Q: The target is an anti-sigma factor antagonist from Cytophagales, and the sequence may be one domain of it.
Target: MVEISTKEEADYCLIEVNGEVDASSSIELDDAIKAALEKKLNLLIDLQKLDYISSAGLGVFISYLEEFKENERKMILFGLQPKVREVFEILGLQHIIKMVDTKSEGIDAV
The binder is a nanobody.
Starting design: EVQLVESGGGLVQAGGSLRLSCVASGITLSGNIHAWYRQPPGNERDWVATIVGKIILYADSVKGRFTVSRDNAKNTLYLQMNSLEPEDTATYYCWDLDATIWGQGTLVTVSS

A model of the two together, with the target as the first chain:
């Protein structure tokens, strides 16, 4: 079960993810990221309340990396909880996804 | 009950090639995220590559020399290693995200 909310700011789009992203709920995350990219906005993704992520959920983030780069837009994740952050790090994702600790750090990186 | 078994390691001369296999049992590899790691003697494990669906990510040190592939019918992940260098000497491990387990490792020794 996941709740996803999207807020459009002047310089970026903020997506907040609350709960668990698995194979079924990853579609909602995919839809939200796609919508932000279509609006040609930089994207901040708040993961402070992300409790679990599956292979499908991680695949969503990875699938957009090249498209954001080609469109000269940034996708920045922040607030990963320790357990979820460990998953990202063991897969080497910190080397290809911009991840910061706080919202303010994310805004500064936009 | 869930296992990952690496094989294919051995002694090879610099410039040579090896193909490593990771056979999974108790889980299905298709649709999942998997990684290859290596642990050089006396050092920590280093990330080598990650496969996510059709997307494959490589560490800079192996790009262009190593290739990951997957055979879903055999439930096996492969690491093709070409143009091997002595710095590639390590025990190589595969890892599965969903099962959160490591294999036992397979030793690759590259001699000059």
């Amino acid at each position: 079960m996941v709740e996803i909310s999207t807020k459009e700011e002047a310089d970026y789009c903020l997506i907040e993810v609350n709960g668990e992203v698995d194979a079924s709920s990853s579609i909602e995350l995919d839809d939200a990221i796609k919508a932000a990219l279509e609006k040609k906005l930089n994207l901040l993704i708040d993961l402070q309340k992300l409790d679990y992520i599956s292979s499908a959920g991680l695949g969503v983030f990875i699938s957009y990396l090249e498209e954001f780069k080609e469109n000269e837009r940034k996708m920045i994740l922040f607030g990963l909880q320790p357990k979820v952050r460990e998953v990202f790090e063991i897969l080497g994702l910190q080397h290809i996804i911009k991840m910061v600790d706080t919202k303010s750090e994310g805004i500064d990186a936009v | 009950e869930v296992q990952l078994v690496e094989s294919g390691g051995g002694l090879v001369q610099a410039g040579g090639s090896l193909r490593l296999s990771c056979v999974a049992s108790g889980i299905t590899l298709s649709g999942n995220i998997h990684a290859w790691y290596r642990q050089p003697p006396g050092n920590e494990r280093d990330w080598v590559a990650t496969i996510v669906g059709k997307i494959i990510l490589y560490a800079d040190s192996v790009k262009g020399r190593f290739t990951v592939s997957r055979d879903n019918a055999k439930n096996t992940l492969y690491l093709q290693m070409n143009s091997l260098e002595p710095e590639d000497t390590a025990t190589y491990y595969c890892w599965d995200l969903d099962a959160t387990i490591w294999g036992q490792g397979t030793l690759v020794t590259v001699s000059s």
Every structure and effect discussed here is the output of a structure prediction model, and binding has not been measured. Counting residues in order along each chain, what does Thr50Val in CDR2 of the binder do?

A: The modelled interaction gets weaker. In the starting design, the side chain of binder Thr50 hydrogen-bonds to the backbone of target Leu91 and also rests against that leucine. With Val50 the model no longer places the residue with confidence. Valine is close to threonine in size but has no hydroxyl, so the missing hydrogen bond is the likely reason. Thr50 stays.

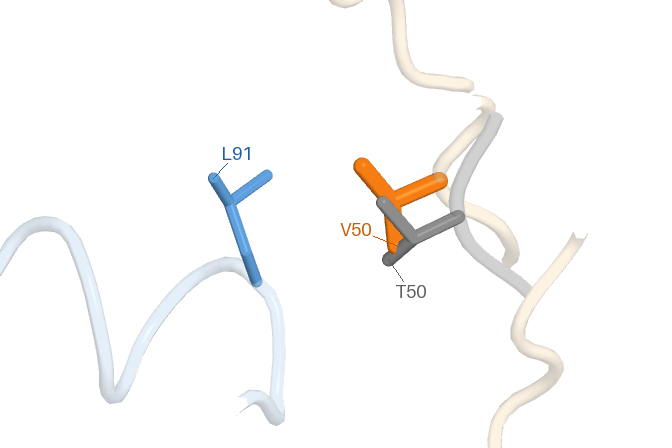
Binder substitution Thr50Val beside target Leu91, with the old side chain in gray, the new one in orange and the target in blue. Here and below, any dashes link polar atoms that lie close in one sampled model; a bond that most other predictions lack is treated as absent in the text.

Q: Staying in CDR2 of the best design so far, what about Leu57Ile, which swaps one greasy side chain for another of the same size?

A: The predicted interaction is essentially unchanged. Leu57 sits against target Ile96, and Ile57 does the same. The two side chains are equally hydrophobic and differ only in branching, which probably explains the tie. The substitution is not carried forward.

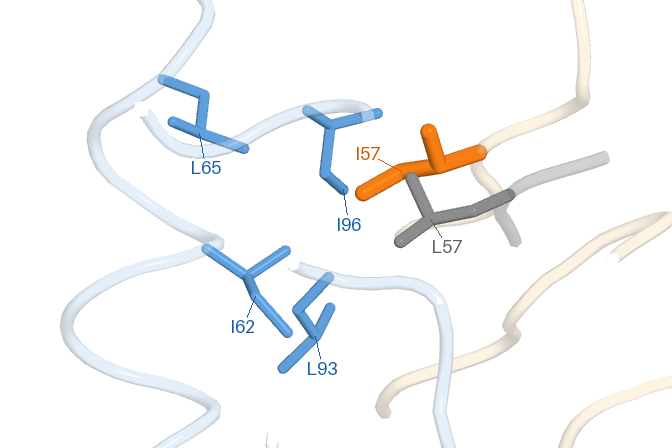
Binder substitution Leu57Ile, with target residues Ile62, Leu65, Leu93 and Ile96.

Q: Two more CDR2 positions now change together: Val52Ser, which brings in a small polar side chain, and Ile55Val, which trims a hydrophobic one. How does that double mutant fare?

A: The pair is computed to be highly favorable, and both substitutions enter the best design so far. The contacts shift only modestly. Ser52 still touches target Ile62, as Val52 did. Val55 keeps Ile62 but gives up the contact Ile55 had with Ser63. Elsewhere, binder Leu57 now also reaches target Leu65, while Leu97 in CDR3 loses Val87. These small exchanges don't account for so large a gain, and since the two changes came together, neither can be credited alone.

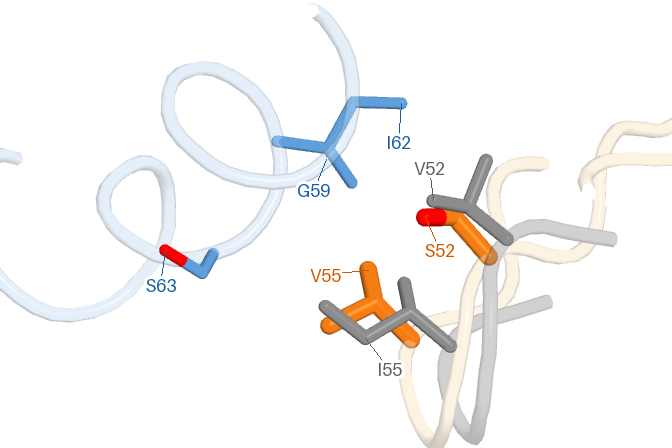
Binder substitutions Val52Ser and Ile55Val, with target residues Gly59, Ile62 and Ser63.

Q: Next, Thr28Asn in CDR1 exchanges one uncharged polar residue for another. Does the best design so far respond?

A: There is no real change in the modelled interaction. Neither Thr28 nor Asn28 makes a lasting contact with the target, so a neutral result is unsurprising: this residue appears to sit outside the working interface. Thr28 is kept.

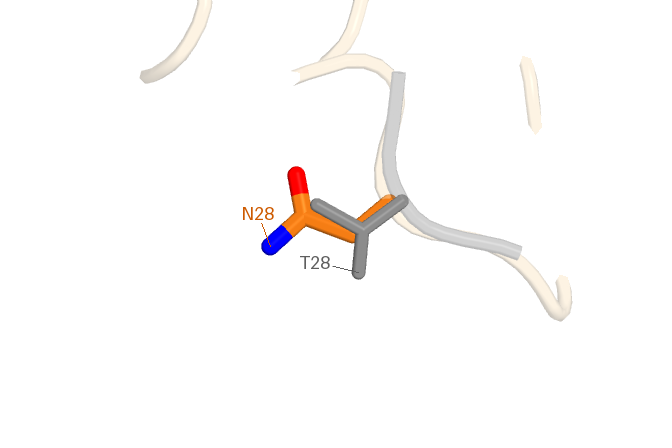
Binder substitution Thr28Asn, with no target residue close enough to be drawn.

Q: And Thr100Lys in CDR3, where a long, positively charged side chain replaces a short neutral one?

A: This one is computed to be favorable, by a clear margin, and Lys100 joins the best design so far. The contacts don't say why, because neither Thr100 nor Lys100 holds a steady contact with the target. The added charge might act over a distance, but nothing in the predicted contacts confirms it.

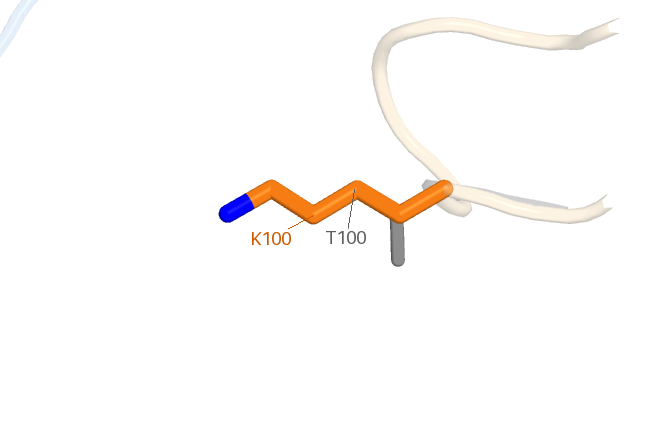
Binder substitution Thr100Lys, with no target residue close enough to be drawn.

Q: Back at position 50 in CDR2, Thr50Arg puts in something much larger, and charged. What is predicted?

A: The modelled interaction gets much weaker. Thr50 has its side-chain hydrogen bond to the backbone of target Leu91 and its packing against the same residue; Arg50 has no reliably predicted position. A long charged side chain is probably too big for a place that threonine fills compactly. Threonine remains.

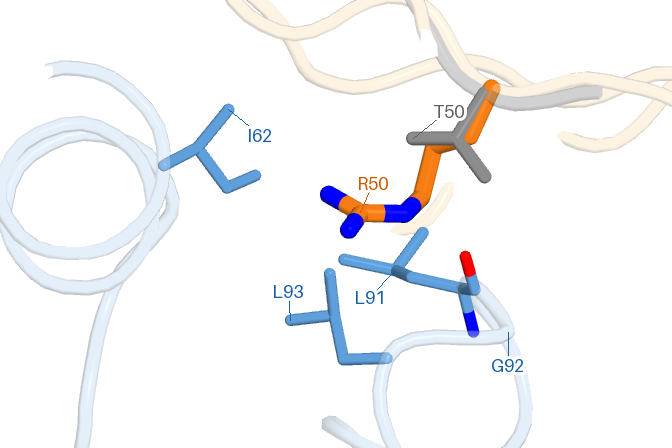
Binder substitution Thr50Arg laid onto the earlier design's pose, with target residues Ile62, Leu91, Gly92 and Leu93.

Q: A double mutant combines Thr50Tyr in CDR2 with Leu97Met in CDR3. Both new side chains are fairly large. What happens?

A: It is computed to be strongly unfavorable. Thr50 again loses its hydrogen bond and packing at target Leu91, and Leu97 loses its contact with target Ser55. The model is unsure where either new side chain goes. Tyrosine's bulk may be a problem at position 50, but the result belongs to the pair, so the share due to Met97 is unknown. Neither substitution is kept.

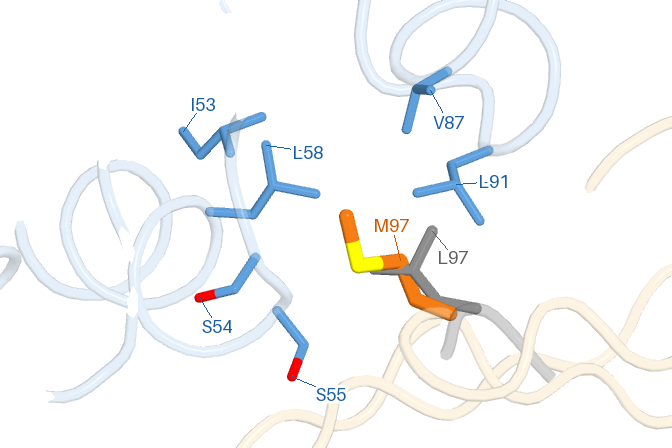
Binder substitution Leu97Met, with target residues Ile53, Ser54, Ser55, Leu58, Val87 and Leu91.

Q: Position 52 in CDR2 now holds serine. What does Ser52Arg do to the best design so far?

A: It makes the modelled interaction far weaker. Ser52 touches target Ile62, whereas Arg52 lies against Gly59 instead. The disturbance spreads: binder Ile33 loses target Leu58, and the framework residue Trp102 loses Ile90. Arginine's size and charge plausibly suit this hydrophobic neighborhood poorly. Ser52 stays.

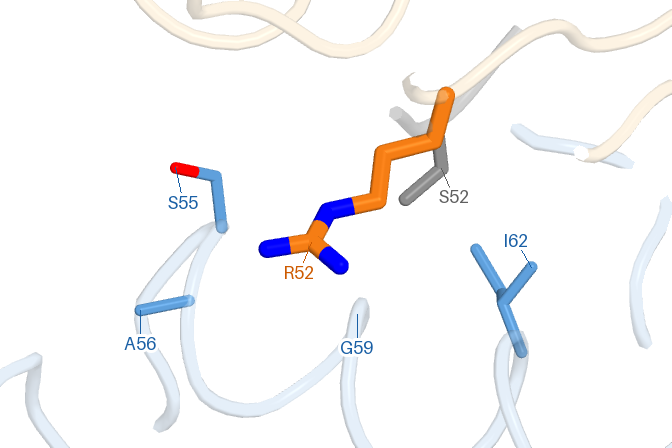
Binder substitution Ser52Arg, with target residues Ser55, Ala56, Gly59 and Ile62.

Q: Leu57 in CDR2 has already been compared with isoleucine. What if it becomes shorter, with Leu57Val?

A: The mutant is predicted to bind much more weakly. In the best design so far Leu57 touches both Leu65 and Ile96 of the target; Val57 keeps only Ile96. The smaller side chain probably fills the space less well. The earlier isoleucine matched leucine, but that was before Leu57 had gained its contact with Leu65, so the two comparisons are not quite like for like. Leucine is retained.

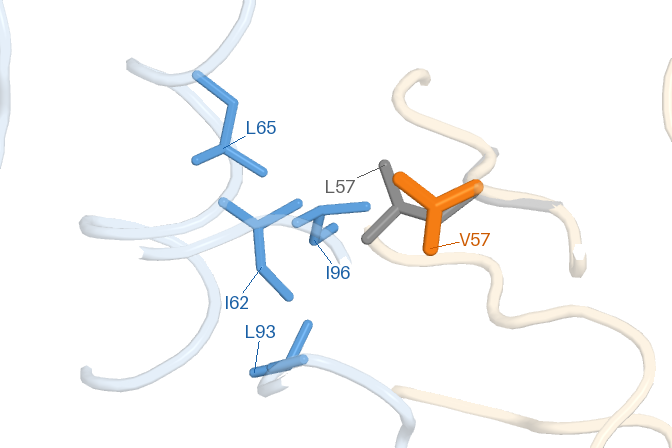
Binder substitution Leu57Val, with target residues Ile62, Leu65, Leu93 and Ile96.

Q: Over in CDR3, Asp98Met trades an acidic side chain for a flexible hydrophobic one. Better or worse?

A: Worse: the modelled interaction weakens plainly. The side chain of Asp98 hydrogen-bonds to target Ser55, and Met98 merely grazes that serine. Methionine cannot replace the hydrogen bond of a carboxylate, which is the likely cause. Asp98 stays in place.

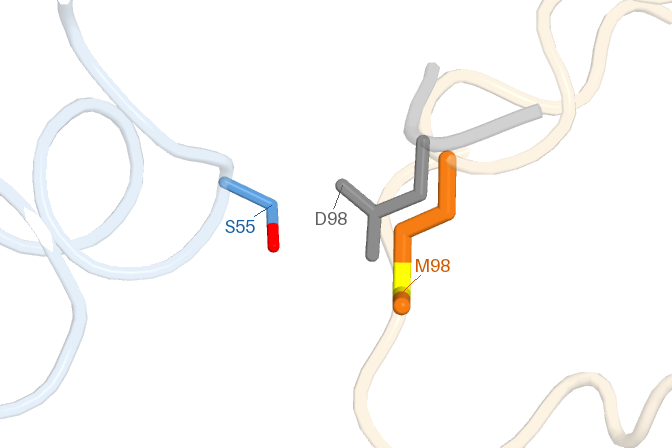
Binder substitution Asp98Met beside target Ser55.

Q: Leu57Asp keeps roughly the size of leucine but adds a negative charge. How does position 57 take that?

A: Badly, according to the model, with a large loss in predicted strength. Leucine's contacts with target Leu65 and Ile96 disappear, and Asp57 is not placed with confidence. A charged group has little to gain beside two hydrophobic side chains, so the mismatch in polarity is a reasonable explanation. Leu57 is kept.

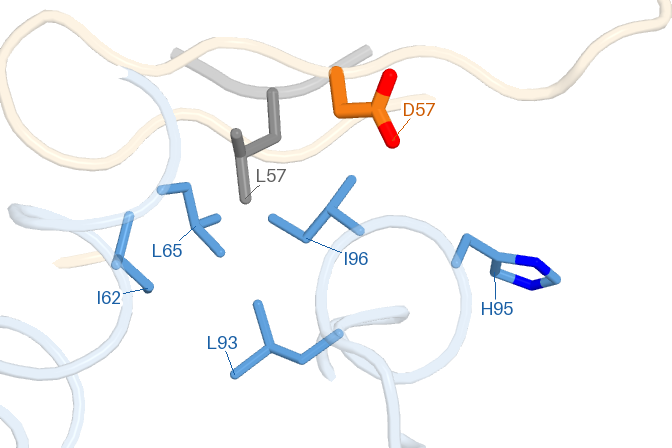
Binder substitution Leu57Asp, with target residues Ile62, Leu65, Leu93, His95 and Ile96.

Q: Two neighbors in CDR1 change at once: Gly31Arg, which adds a charged side chain, and Asn32Phe, which adds an aromatic one. What is the outcome?

A: Together they are computed to be unfavorable, and neither is adopted. Gly31 and Asn32 both lie at the fringe of target Ser55. Arg31 loses even that light touch, while Phe32 retains it. Binder Leu97 actually gains a contact with target Leu91. The contacts therefore give no clear reason for the loss, nor do they show which substitution is responsible.

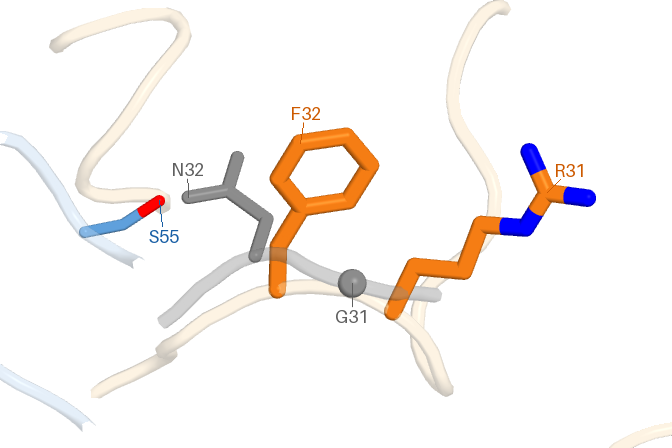
Binder substitutions Gly31Arg and Asn32Phe beside target Ser55.

Q: Position 97 in CDR3 still carries leucine. What about Leu97Asp, which gives the binder two adjacent acidic residues?

A: The modelled interaction gets much stronger, and Asp97 enters the best design so far. Leu97 only packs against target Ser55. Asp97 hydrogen-bonds to that serine through both its side chain and its backbone, and it also touches Leu91. Next door, Asp98 exchanges its side-chain hydrogen bond to Ser55 for one from its backbone. The likely gain is that a polar target residue now meets a polar partner.

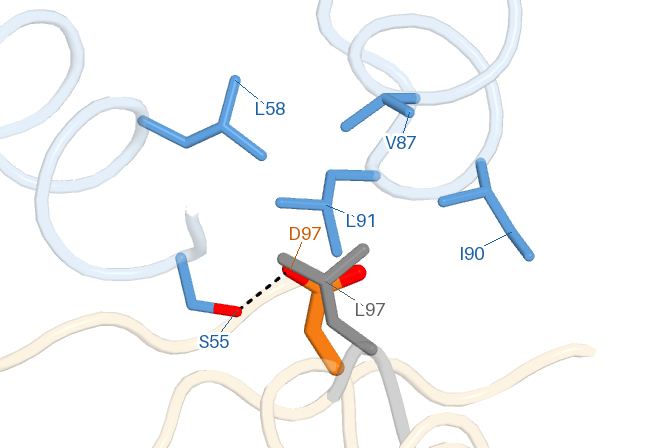
Binder substitution Leu97Asp, with target residues Ser55, Leu58, Val87, Ile90 and Leu91.

Q: Also in CDR3, Trp95Pro replaces a large aromatic side chain with a small, rigid one. What follows?

A: A large predicted loss. Pro95 still touches target Ile90, as Trp95 did, but the surroundings rearrange. The framework residue Tyr37 loses both its packing on Ile90 and its hydrogen bond to that residue's backbone, and Ile33 leaves Ser55. New contacts appear too: Asn32 hydrogen-bonds to Ser55, Ile33 reaches Ile62 and Ala35 meets Leu91. They evidently don't compensate in the model. Losing tryptophan's broad surface is the probable root of it, and Trp95 stays.

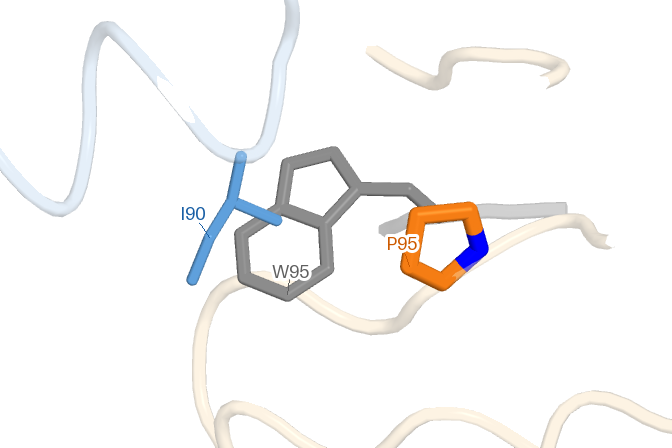
Binder substitution Trp95Pro, with the old binder laid onto the new pose, beside target Ile90.

Q: A conservative-looking pair comes next: Ile33Leu in CDR1 and Asp97Glu in CDR3. Each keeps the character of the original side chain. Does the best design so far tolerate them?

A: No, the pair is computed to be strongly unfavorable. Leu33 keeps target Ser55 and Leu58 but swaps Leu91 for Ile62. Glu97 packs on Leu58 and Leu91, yet loses both hydrogen bonds that Asp97 makes to Ser55. Asp98 goes back to a side-chain hydrogen bond with that serine in place of its backbone one. Glutamate has the same charge but is longer, which may cost it the fit at Ser55. Still, the two changes were not separated. Ile33 and Asp97 remain.

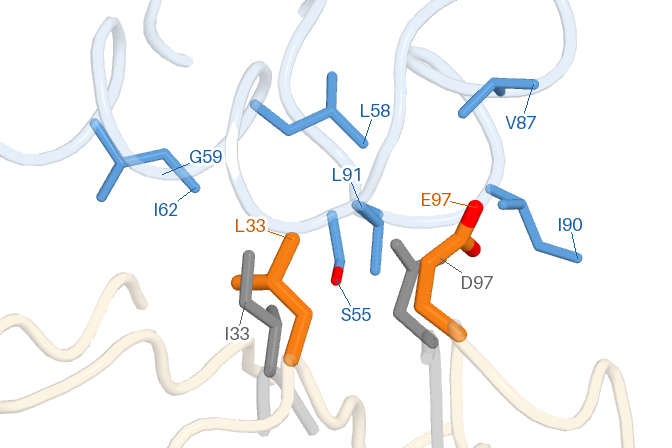
Binder substitutions Ile33Leu and Asp97Glu, with target residues Ser55, Leu58, Gly59, Ile62, Val87, Ile90 and Leu91.

Q: Ile33Tyr alone brings an aromatic ring and a hydroxyl into CDR1. Is that a good exchange?

A: The model says no, and by a wide margin. Tyr33 does gain a side-chain hydrogen bond to the backbone of target Gly59 and a contact with Ile62, while keeping Ser55 and Leu91 but losing Leu58. Other contacts give way: Ser52 leaves Ile62, Leu57 leaves Leu65, and Asp97 loses its backbone hydrogen bond to Ser55. Binder Tyr37 picks up one to the backbone of Glu89. Tyrosine is probably too bulky here, so one new hydrogen bond comes at a high price. Ile33 is kept.

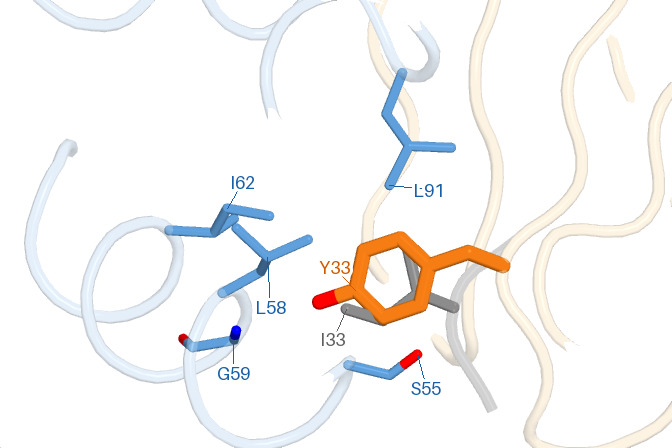
Binder substitution Ile33Tyr, with target residues Ser55, Leu58, Gly59, Ile62 and Leu91.

Q: Thr50Ser in CDR2 keeps the hydroxyl and removes only a methyl group. Is the hydroxyl enough?

A: Not quite: the modelled interaction is plainly weaker. Ser50 keeps the hydrogen bond to the backbone of target Leu91 but loses the packing against that residue. The missing methyl group is the natural suspect, so threonine appears to contribute in two ways. It stays.

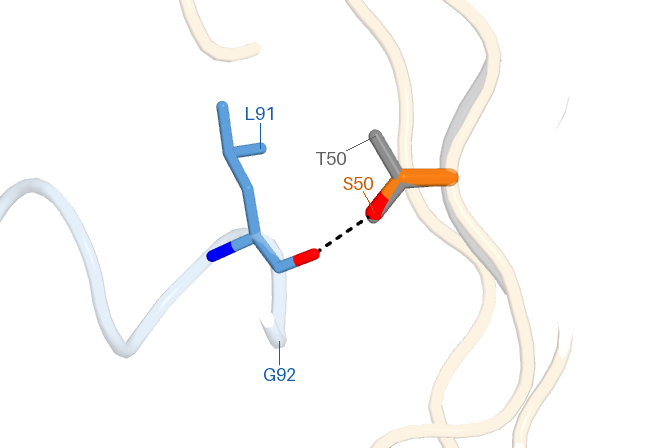
Binder substitution Thr50Ser, with target residues Leu91 and Gly92.

Q: And Thr50Asn together with Ser52Lys, both in CDR2?

A: The double mutant is computed to be highly unfavorable. Thr50's hydrogen bond and packing at target Leu91 vanish, as does Ser52's contact with Ile62, and neither new side chain gets a dependable position. Both are larger than what they replace, and lysine adds charge, which may explain the poor fit. The pair doesn't reveal how the damage is divided. Neither is adopted.

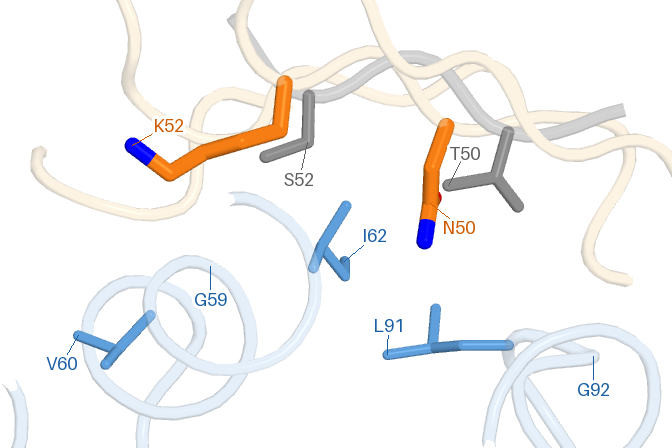
Binder substitutions Thr50Asn and Ser52Lys, with target residues Gly59, Val60, Ile62, Leu91 and Gly92.

Q: Which design is the overall best, then?

A: It is the one carrying Val52Ser, Ile55Val, Leu97Asp and Thr100Lys, and its modelled interaction is much stronger than that of the starting design.
Final design: EVQLVESGGGLVQAGGSLRLSCVASGITLSGNIHAWYRQPPGNERDWVATISGKVILYADSVKGRFTVSRDNAKNTLYLQMNSLEPEDTATYYCWDDDAKIWGQGTLVTVSS

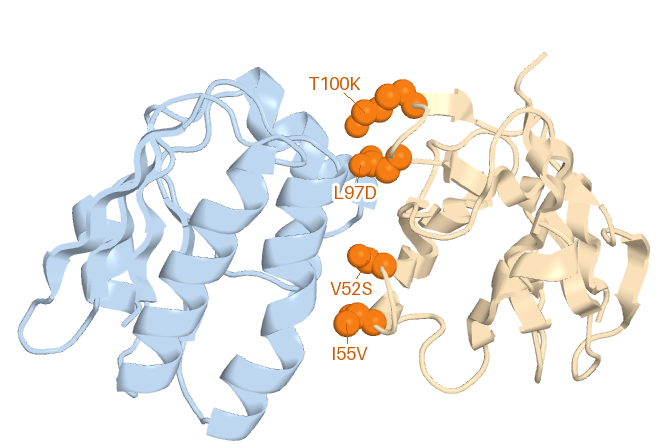
The whole final complex, with the target in pale blue, the binder in pale orange and the side chains that differ from the start as orange spheres.

Q: What does this target want from a binder?

A: The predictions favor a mostly hydrophobic contact surface with a few well-placed polar groups. At position 50, they favor threonine, small enough to fit, with a hydroxyl for the backbone of target Leu91 and a methyl group to pack on it. Valine and serine each keep only part of that, and arginine does far worse.

Position 57 wants a full-sized hydrophobic side chain against target Leu65 and Ile96. Leucine serves well, isoleucine matched it in the starting design, and valine and aspartate are to be avoided. Position 33 favors isoleucine over tyrosine; leucine is doubtful, having been tried only alongside Asp97Glu. Tryptophan at 95 is strongly preferred to proline, and in the final design Tyr37 and Trp102 join it at target Ile90, while Trp47 hydrogen-bonds to the backbone of Leu91.

Near target Ser55, acidic residues look best. Aspartate at 97 is much better than leucine, and aspartate at 98 is better than methionine, though that was tested while 97 was still leucine. Glutamate at 97 is doubtful, because it came with a change at 33.

At position 52, small serine is favored over arginine, and lysine fared badly in a pair. Serine's own advantage over valine is unproven, since it arrived with Val55. Lysine at 100 is predicted to help for reasons the contacts don't show, and position 28 seems indifferent to asparagine. Above all, the predictions advise against bulk or charge at 50 and 52, and against giving up hydrophobic contact at 57.